Student: The target is a bacterial DUF4242 domain-containing protein, or possibly one domain of it: MPKYLGVYTTACLTRKQLENLVKQLLTDEGEVRCEKAYASTVAGQLVCLFSSPSKEAMDDYQKRHGLVPEHFWRIDLETHDGELVAV

The starting design is a 90-residue minibinder: SDKEIKRRLRRQMLEMLEIMEKGFGAVNEDVGRHLRNLKKLFLANPEDAERESVENARRRKERLKKFFRKLKRKYAKKLKKKGVKVEIPQ

This is the structural model for those sequences.
Amino acid sequence: MPKYLGVYTTACLTRKQLENLVKQLLTDEGEVRCEKAYASTVAGQLVCLFSSPSKEAMDDYQKRHGLVPEHFWRIDLETHDGELVAV
Amino acid sequence: SDKEIKRRLRRQMLEMLEIMEKGFGAVNEDVGRHLRNLKKLFLANPEDAERESVENARRRKERLKKFFRKLKRKYAKKLKKKGVKVEIPQ
């Protein structure tokens, strides 16, 4: 299944408020899965890795959750056992 | 007092979010929705803001202000064309 990475600002949120956002993303019942999230409370940034059948599904997911990415990429390569391989 | 300082900082951040949502939302619906969601999350669990240090509250305000400036730069042309004025309070 295709993977996508989104980068979002969370500048004004406390840690608990950020946890609430991540819980919202993880409990979505649609076809998009938030597989991992990385956050920097110092930088006010959230990075999410999604598994999604299409770009259209990602667009719908982001609209549903009120997210507008600063960066958004299809991920086609990842490391595996010290090598860069196809996702 | 620290409590009064934190209350003022929270009020200032909420004011920024409201200005940002109204102004940037007028030129981009998706950004308006994002800012509305941030505001909703910001207003949830007010007791967390009470436990936060003054220093952390100041850092959050500064990060929001930096984001405000970034959006002003990104949408400067569209804001001018529509006659929408968006000012950082302070």

Where does it sit on the target?

Tutor: Around the loop from target Ala11 to Thr14 and the helix that follows, with further contacts at target Thr9, Thr41 to Gly44, and His65 to Glu70. The binder mainly uses its second and fourth helices. Every structure and change in binding here comes from prediction, not measurement.

Student: With the start as our working design, what happens to binding if the binder gets Asp48→Leu?

Tutor: It is predicted to fall sharply. Asp48, in helix 3, rests against target Lys16, and the mutant has no reliable pose. A hydrophobic side chain probably suits that charged neighbour poorly.

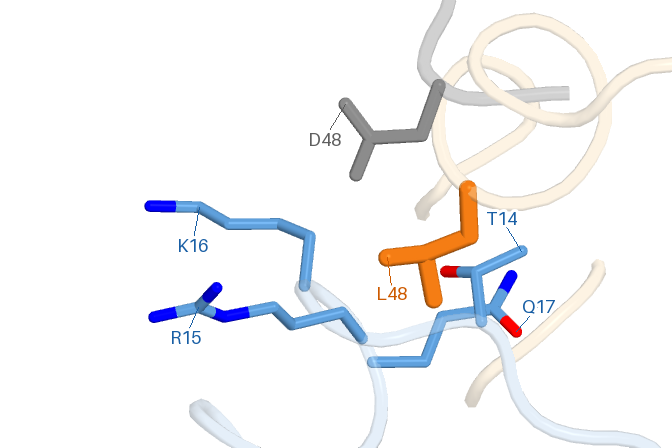
Asp48→Leu laid onto the earlier pose near target Thr14 to Gln17, with the old side chain gray, the new one orange and target residues blue. These views use one predicted model apiece and draw its polar contacts as dashes; the discussion ignores those that don't recur across predictions.

Student: Would Asp30→Leu outcompete the working design?

Tutor: No, it is expected to lose badly, with no dependable placement. Asp30, in helix 2, only grazes target Lys63 and Val68, so its contacts hardly explain so large a loss.

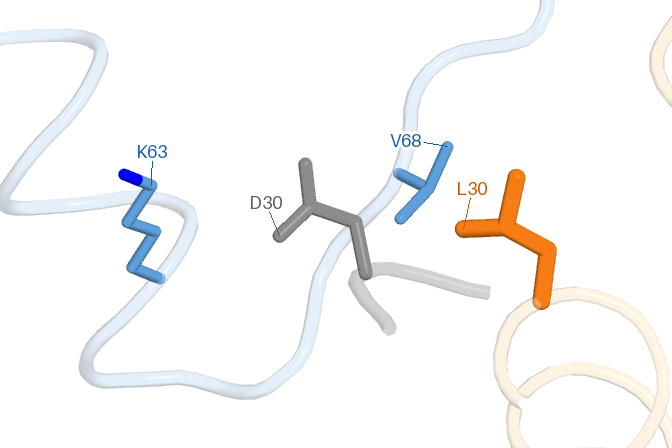
Asp30→Leu overlaid on the earlier pose, beside target Lys63 and Val68.

Student: Would His34→Phe be preferred for engaging the target?

Tutor: No, predicted binding is about equal, so histidine stays. His34, in helix 2, lies against target Gly66 and Val68. Phenylalanine also reaches target Thr9 and Leu67, but touching more brings no evident gain.

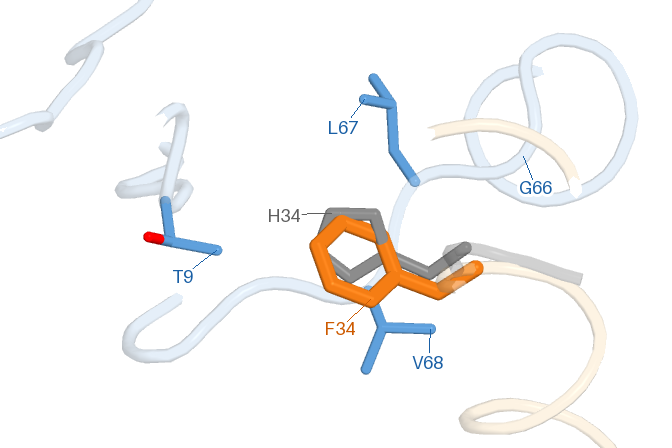
His34→Phe with target Thr9, Gly66, Leu67 and Val68.

Student: What do Asp30→Asn, Phe42→Leu, Arg60→Met and Arg63→Glu do together?

Tutor: Predicted binding drops steeply, and the pose becomes uncertain. Binder Phe42 touched target Cys12, while the two helix 4 arginines hydrogen-bonded to the target backbone, Arg60 at Cys12 and Arg63 at Ala11 and Thr41. Methionine and glutamate cannot donate those bonds, though no single edit can be blamed.

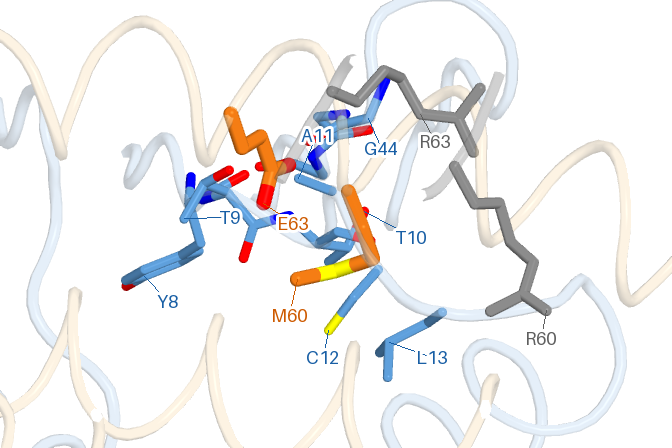
Arg63→Glu and Arg60→Met overlaid on the earlier pose, near target Tyr8 to Leu13 and Gly44 to Leu46.

Student: Would Asn37→Leu outcompete the working design?

Tutor: Yes, it is predicted to, and it becomes the working design. Asn37, in helix 2, bonded to the backbone of target His65 and touched Gly66. Leucine instead meets target Leu21 and Leu67, plausibly better company for a nonpolar side chain. Binder His34 also gains hydrogen bonds to the target backbone at Thr9 and Val68, although binder Arg33 nears the similarly charged target Lys63.

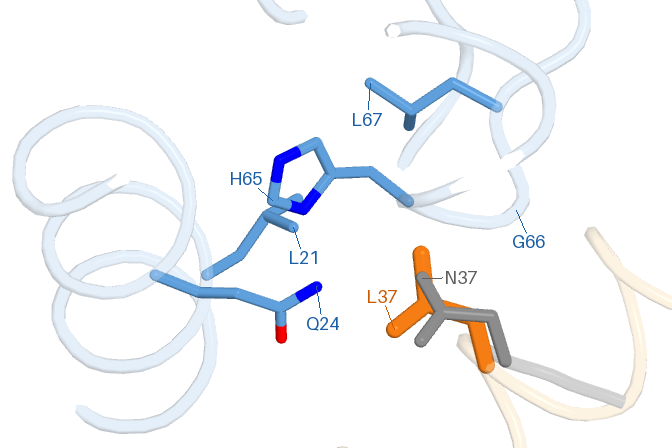
Asn37→Leu among target Leu21, Gln24 and His65 to Leu67.

Student: Would the target prefer an Arg60→Ile mutant?

Tutor: No, the working design is predicted to bind better. Isoleucine still touches target Cys12 and Thr14 but loses arginine's bond to the Cys12 backbone, and binder Ala44 loses its bond to target Gln17. A short, branched side chain may cover this loop less well.

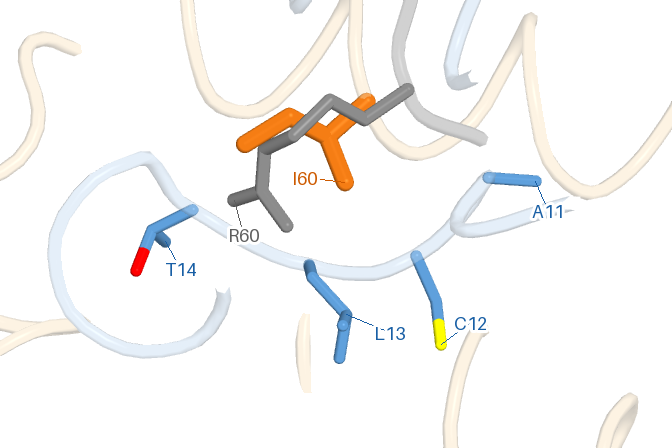
Arg60→Ile beside target Ala11 to Thr14.

Student: Suppose Leu37→Ile, Leu41→Ser, Arg63→His and Leu64→Phe come together. What happens?

Tutor: Computed binding is far weaker, with no trustworthy pose. All three binder leucines had nonpolar partners on the target: Leu37 met Leu21 and Leu67, Leu41 met Leu13 and Leu21, and Leu64 met Ala11 and Cys12. Disturbing these along with binder Arg63's hydrogen bonds may be too much, but the effects cannot be separated.

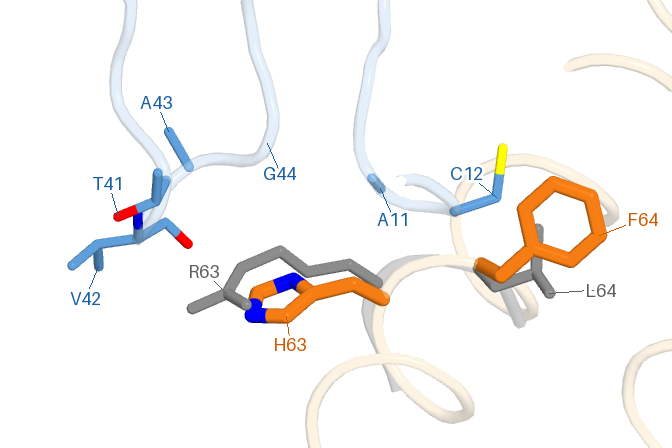
Arg63→His and Leu64→Phe with target Ala11, Cys12 and Thr41 to Gly44.

Student: Could Ala44→Met beat the working design?

Tutor: No, it is predicted to lose heavily, and finds no convincing placement. Binder Ala44 sits in a loop and bonds through its backbone to target Gln17. Methionine has the same backbone, so perhaps its bulk disturbs the loop's approach.

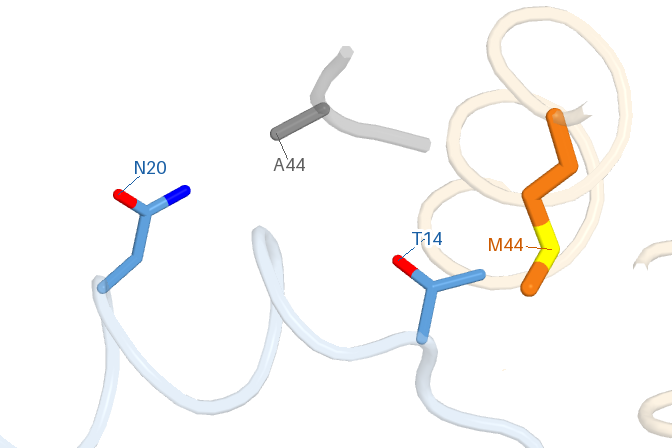
Ala44→Met overlaid on the earlier pose, near target Thr14 and Asn20.

Student: Would Leu17→Ile be preferred?

Tutor: No, modelled binding is better with leucine. Either side chain reaches from helix 1 to target Cys12, but in the mutant binder His34 loses its bond to target Thr9, and binder Arg60 no longer packs against Cys12. Branching nearer the backbone may nudge the surrounding interface.

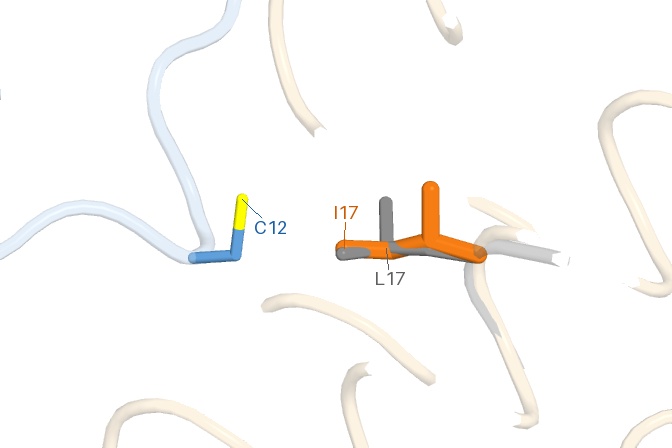
Leu17→Ile beside target Cys12.

Student: How does binding respond to Arg60→Glu?

Tutor: It is predicted to decrease. Arginine bonds to the backbone of target Cys12 and lies against Cys12 and Thr14, whereas glutamate merely brushes that loop. A shorter, acidic side chain seems a poor partner for its backbone carbonyls.

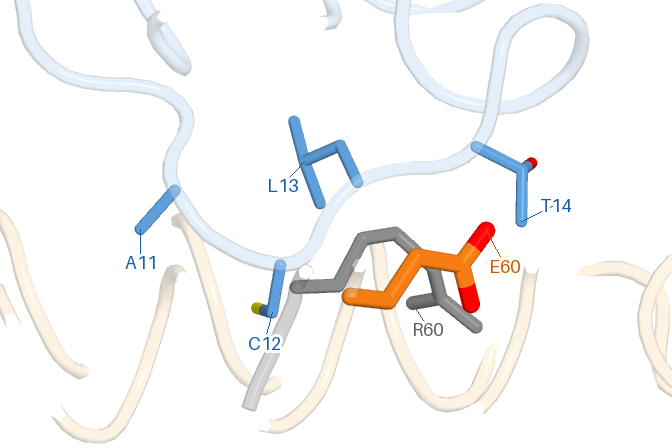
Arg60→Glu beside target Ala11 to Thr14.

Student: Would Arg63→Asn outcompete the working design?

Tutor: Yes, by a wide predicted margin, so Asn63 joins Leu37 in the working design. Arginine touched target Ala11, Val42 and Ala43 and bonded to the backbone of Thr41 and Val42. Asparagine keeps just the Ala11 contact and the Val42 bond. Binder Leu38 now reaches target Thr10 and binder Arg59 reaches Val42, while binder Leu37 leaves target Leu21. A compact hydrogen-bond donor may let helix 4 settle better.

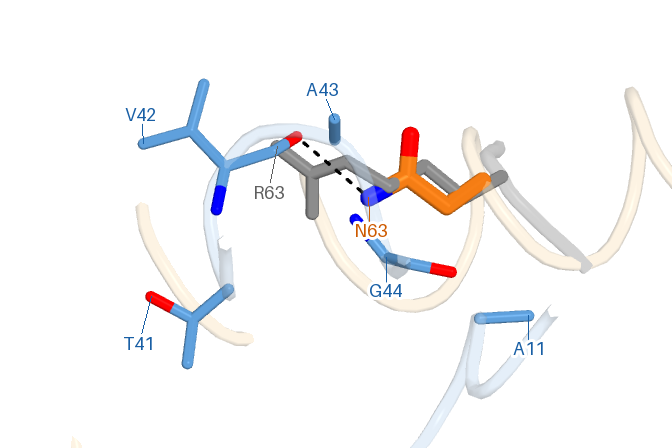
Arg63→Asn with target Ala11 and Thr41 to Gly44.

Student: Would the target favor a mutant with His34→Val, Ala44→His, Asp48→Tyr and Asn63→Met?

Tutor: No, the working design is predicted to bind far better, and the mutant's pose is unresolved. Valine and methionine cannot make the side-chain hydrogen bonds of binder His34 and Asn63, and the acid beside target Lys16 disappears. Any of the four edits could contribute.

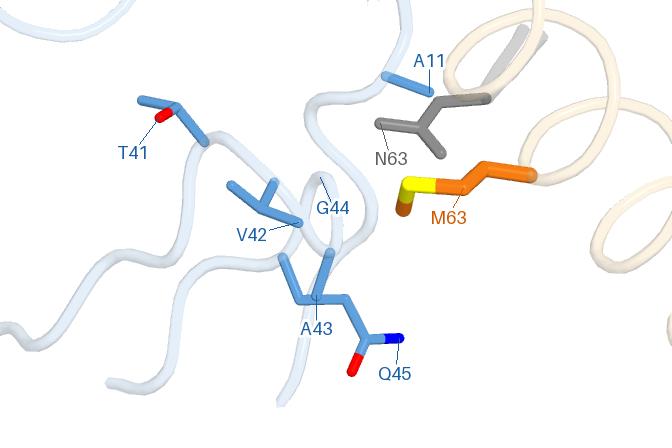
Asn63→Met with target Ala11 and Thr41 to Gln45.

Student: What happens with Met13→Val, Asp30→Ala, Leu38→Val and Glu52→Arg?

Tutor: Predicted binding falls greatly, leaving no credible pose. Binder Leu38, in helix 2, lay against target Thr10 and Leu13, while the other three only skimmed the target. Shortening it is a reasonable suspect, but an unproven one.

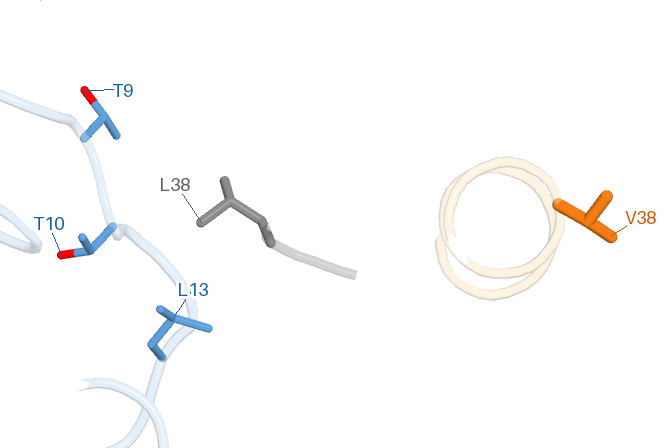
Leu38→Val overlaid on the earlier pose, near target Thr9, Thr10 and Leu13.

Student: Would Leu64→Phe alone win against the working design?

Tutor: No, it is expected to lose by a lot. Both side chains reach from helix 4 to target Ala11 and Cys12, but in the mutant binder Leu38 shifts from target Thr10 to Cys12, and binder Arg60 loses its packing there. The ring may crowd this spot.

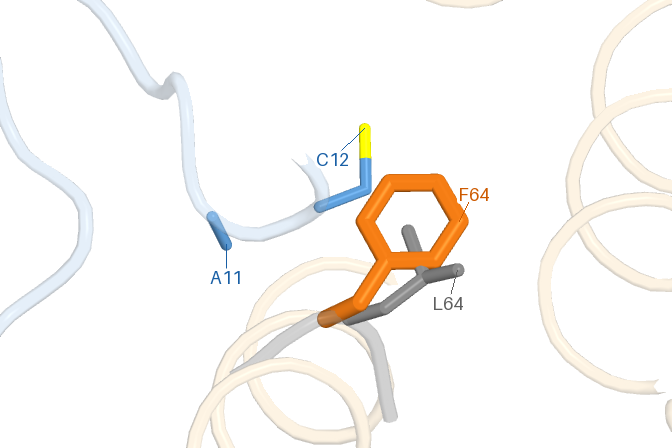
Leu64→Phe beside target Ala11 and Cys12.

Student: Would His34→Arg be preferred?

Tutor: No, computed binding is much better with histidine. Arginine gives up the bonds to the target backbone at Thr9 and Val68 for one at Leu67, and stretches toward target Gln62 and Lys63. Positive charge near that lysine may be costly, and binder Leu37 also loses target Leu67.

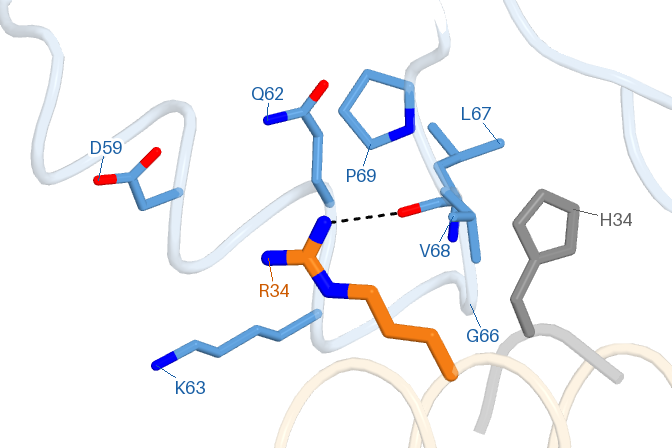
His34→Arg with target Gln62, Lys63 and Gly66 to Pro69.

Student: What becomes of binding with Leu37→Asn, Asn45→Lys, Asn63→Arg and Phe67→Tyr?

Tutor: It is predicted to weaken greatly. Both retained edits are undone, which probably matters. Binder Asn45, in a loop, touched target Lys16 and bonded to Asn20, whereas lysine scarcely reaches target Gln17 and Asn20. Binder Tyr67 keeps phenylalanine's contact with target Thr9. Each edit's share is unknown.

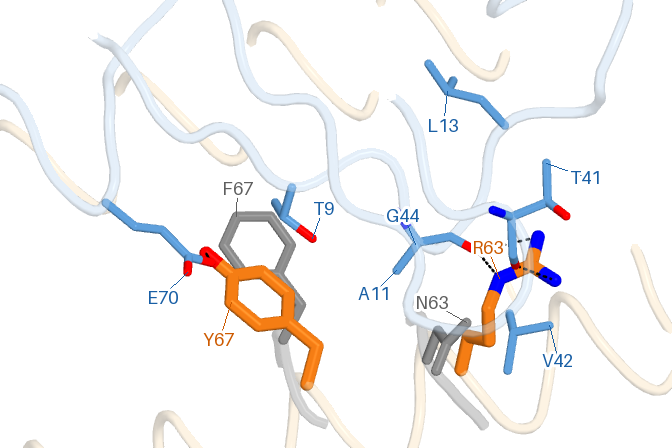
Asn63→Arg and Phe67→Tyr with target Thr9, Ala11, Thr41, Val42 and Glu70.

Student: Would Arg60→Tyr outcompete the working design?

Tutor: Plausibly not; they look evenly matched in prediction, so arginine stays. Tyrosine lies against target Cys12 and Thr14 without the bond to Cys12, and binder Asn63 gains a bond to the backbone of target Thr41. Arginine's bond thus seems dispensable, perhaps when a large enough side chain covers the loop.

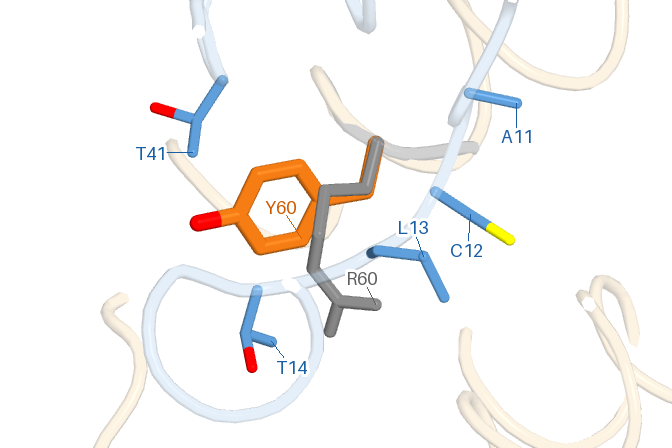
Arg60→Tyr with target Ala11 to Thr14 and Thr41.

Student: Would the target favor a mutant with Arg7→Glu, Asp30→Ala, His34→Phe and Asn45→Tyr?

Tutor: Yes, it is predicted to bind better, and all four edits enter the working design. Binder Phe34 trades histidine's hydrogen bonds for packing against target Thr9, Leu67 and Val68. Binder Tyr45 lies along target Lys16 and Asn20, giving up the bond to Asn20, while binder Asp48 gains bonds to target Thr14 and the Lys16 backbone. Binder Ala30 only grazes Val68, and Glu7, in helix 1, makes no lasting contact. His34→Phe alone was neutral in the starting design, and no one edit can take the credit here.

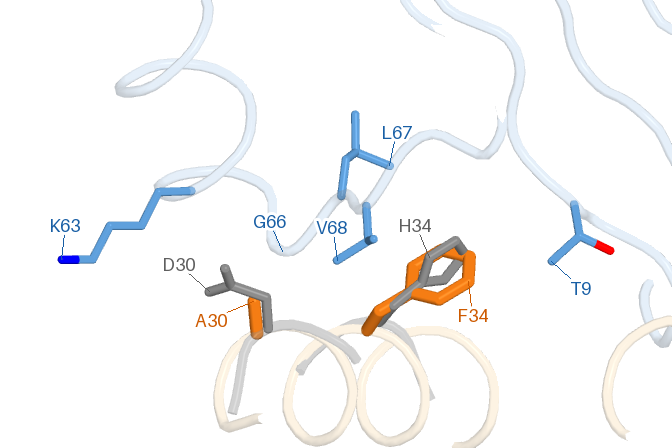
His34→Phe and Asp30→Ala with target Thr9, Lys63 and Gly66 to Val68.

Student: What does Lys40→Arg do to binding?

Tutor: Predicted binding stays about level, so lysine remains. This helix 2 position keeps its charge, and neither side chain consistently touches the target.

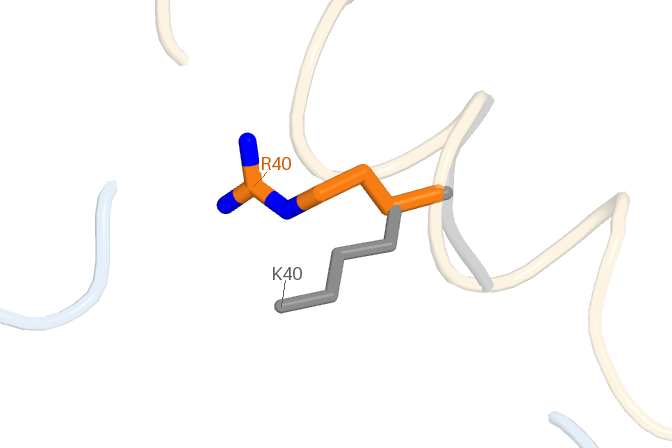
Lys40→Arg, with no target residue close enough to draw.

Student: Which design is best overall?

Tutor: The one carrying Arg7→Glu, Asp30→Ala, His34→Phe, Asn37→Leu, Asn45→Tyr and Arg63→Asn. It is predicted to bind far better than the start, with a confidently modelled interface.

Its sequence is: SDKEIKERLRRQMLEMLEIMEKGFGAVNEAVGRFLRLLKKLFLAYPEDAERESVENARRRKENLKKFFRKLKRKYAKKLKKKGVKVEIPQ

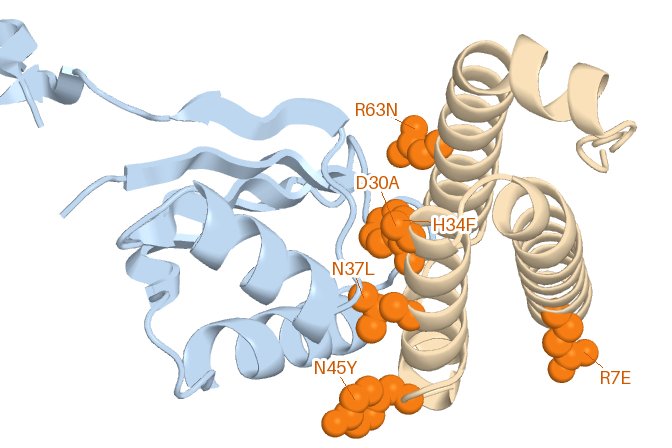
The whole final complex, with the target pale blue, the binder pale orange and side chains that differ from the start as orange spheres.

Student: So what does this target want from a binder?

Tutor: The predictions favor closely fitted nonpolar side chains around target Ala11, Cys12 and Leu13, supplied by binder Leu17, Leu38, Leu41, Phe42 and Leu64. Shape appears to matter, since isoleucine at 17 and phenylalanine at 64 both lose ground while still touching the same target residues. Binder position 60 does best with arginine or tyrosine over that loop, and position 63 with a compact asparagine bonding to the backbone of target Val42.

Leucine is favored over asparagine at binder position 37, although the contacts it first makes are gone from the final model. Position 34 accepts a histidine or phenylalanine ring beside target Val68. Near target Lys16, the favored arrangement is binder Asp48, a small Ala44, and Tyr45, whose support comes only from a combined mutant. Binder Phe67 against target Thr9 and a salt bridge from binder Lys70 to target Glu70 round out the interface, though neither is tested alone.

The predictions argue against isoleucine or glutamate at binder position 60, arginine at 34, methionine at 44, and leucine at 30 or 48. They favor fit over sheer amount of contact: the largest gain comes from a smaller side chain that itself touches less of the target.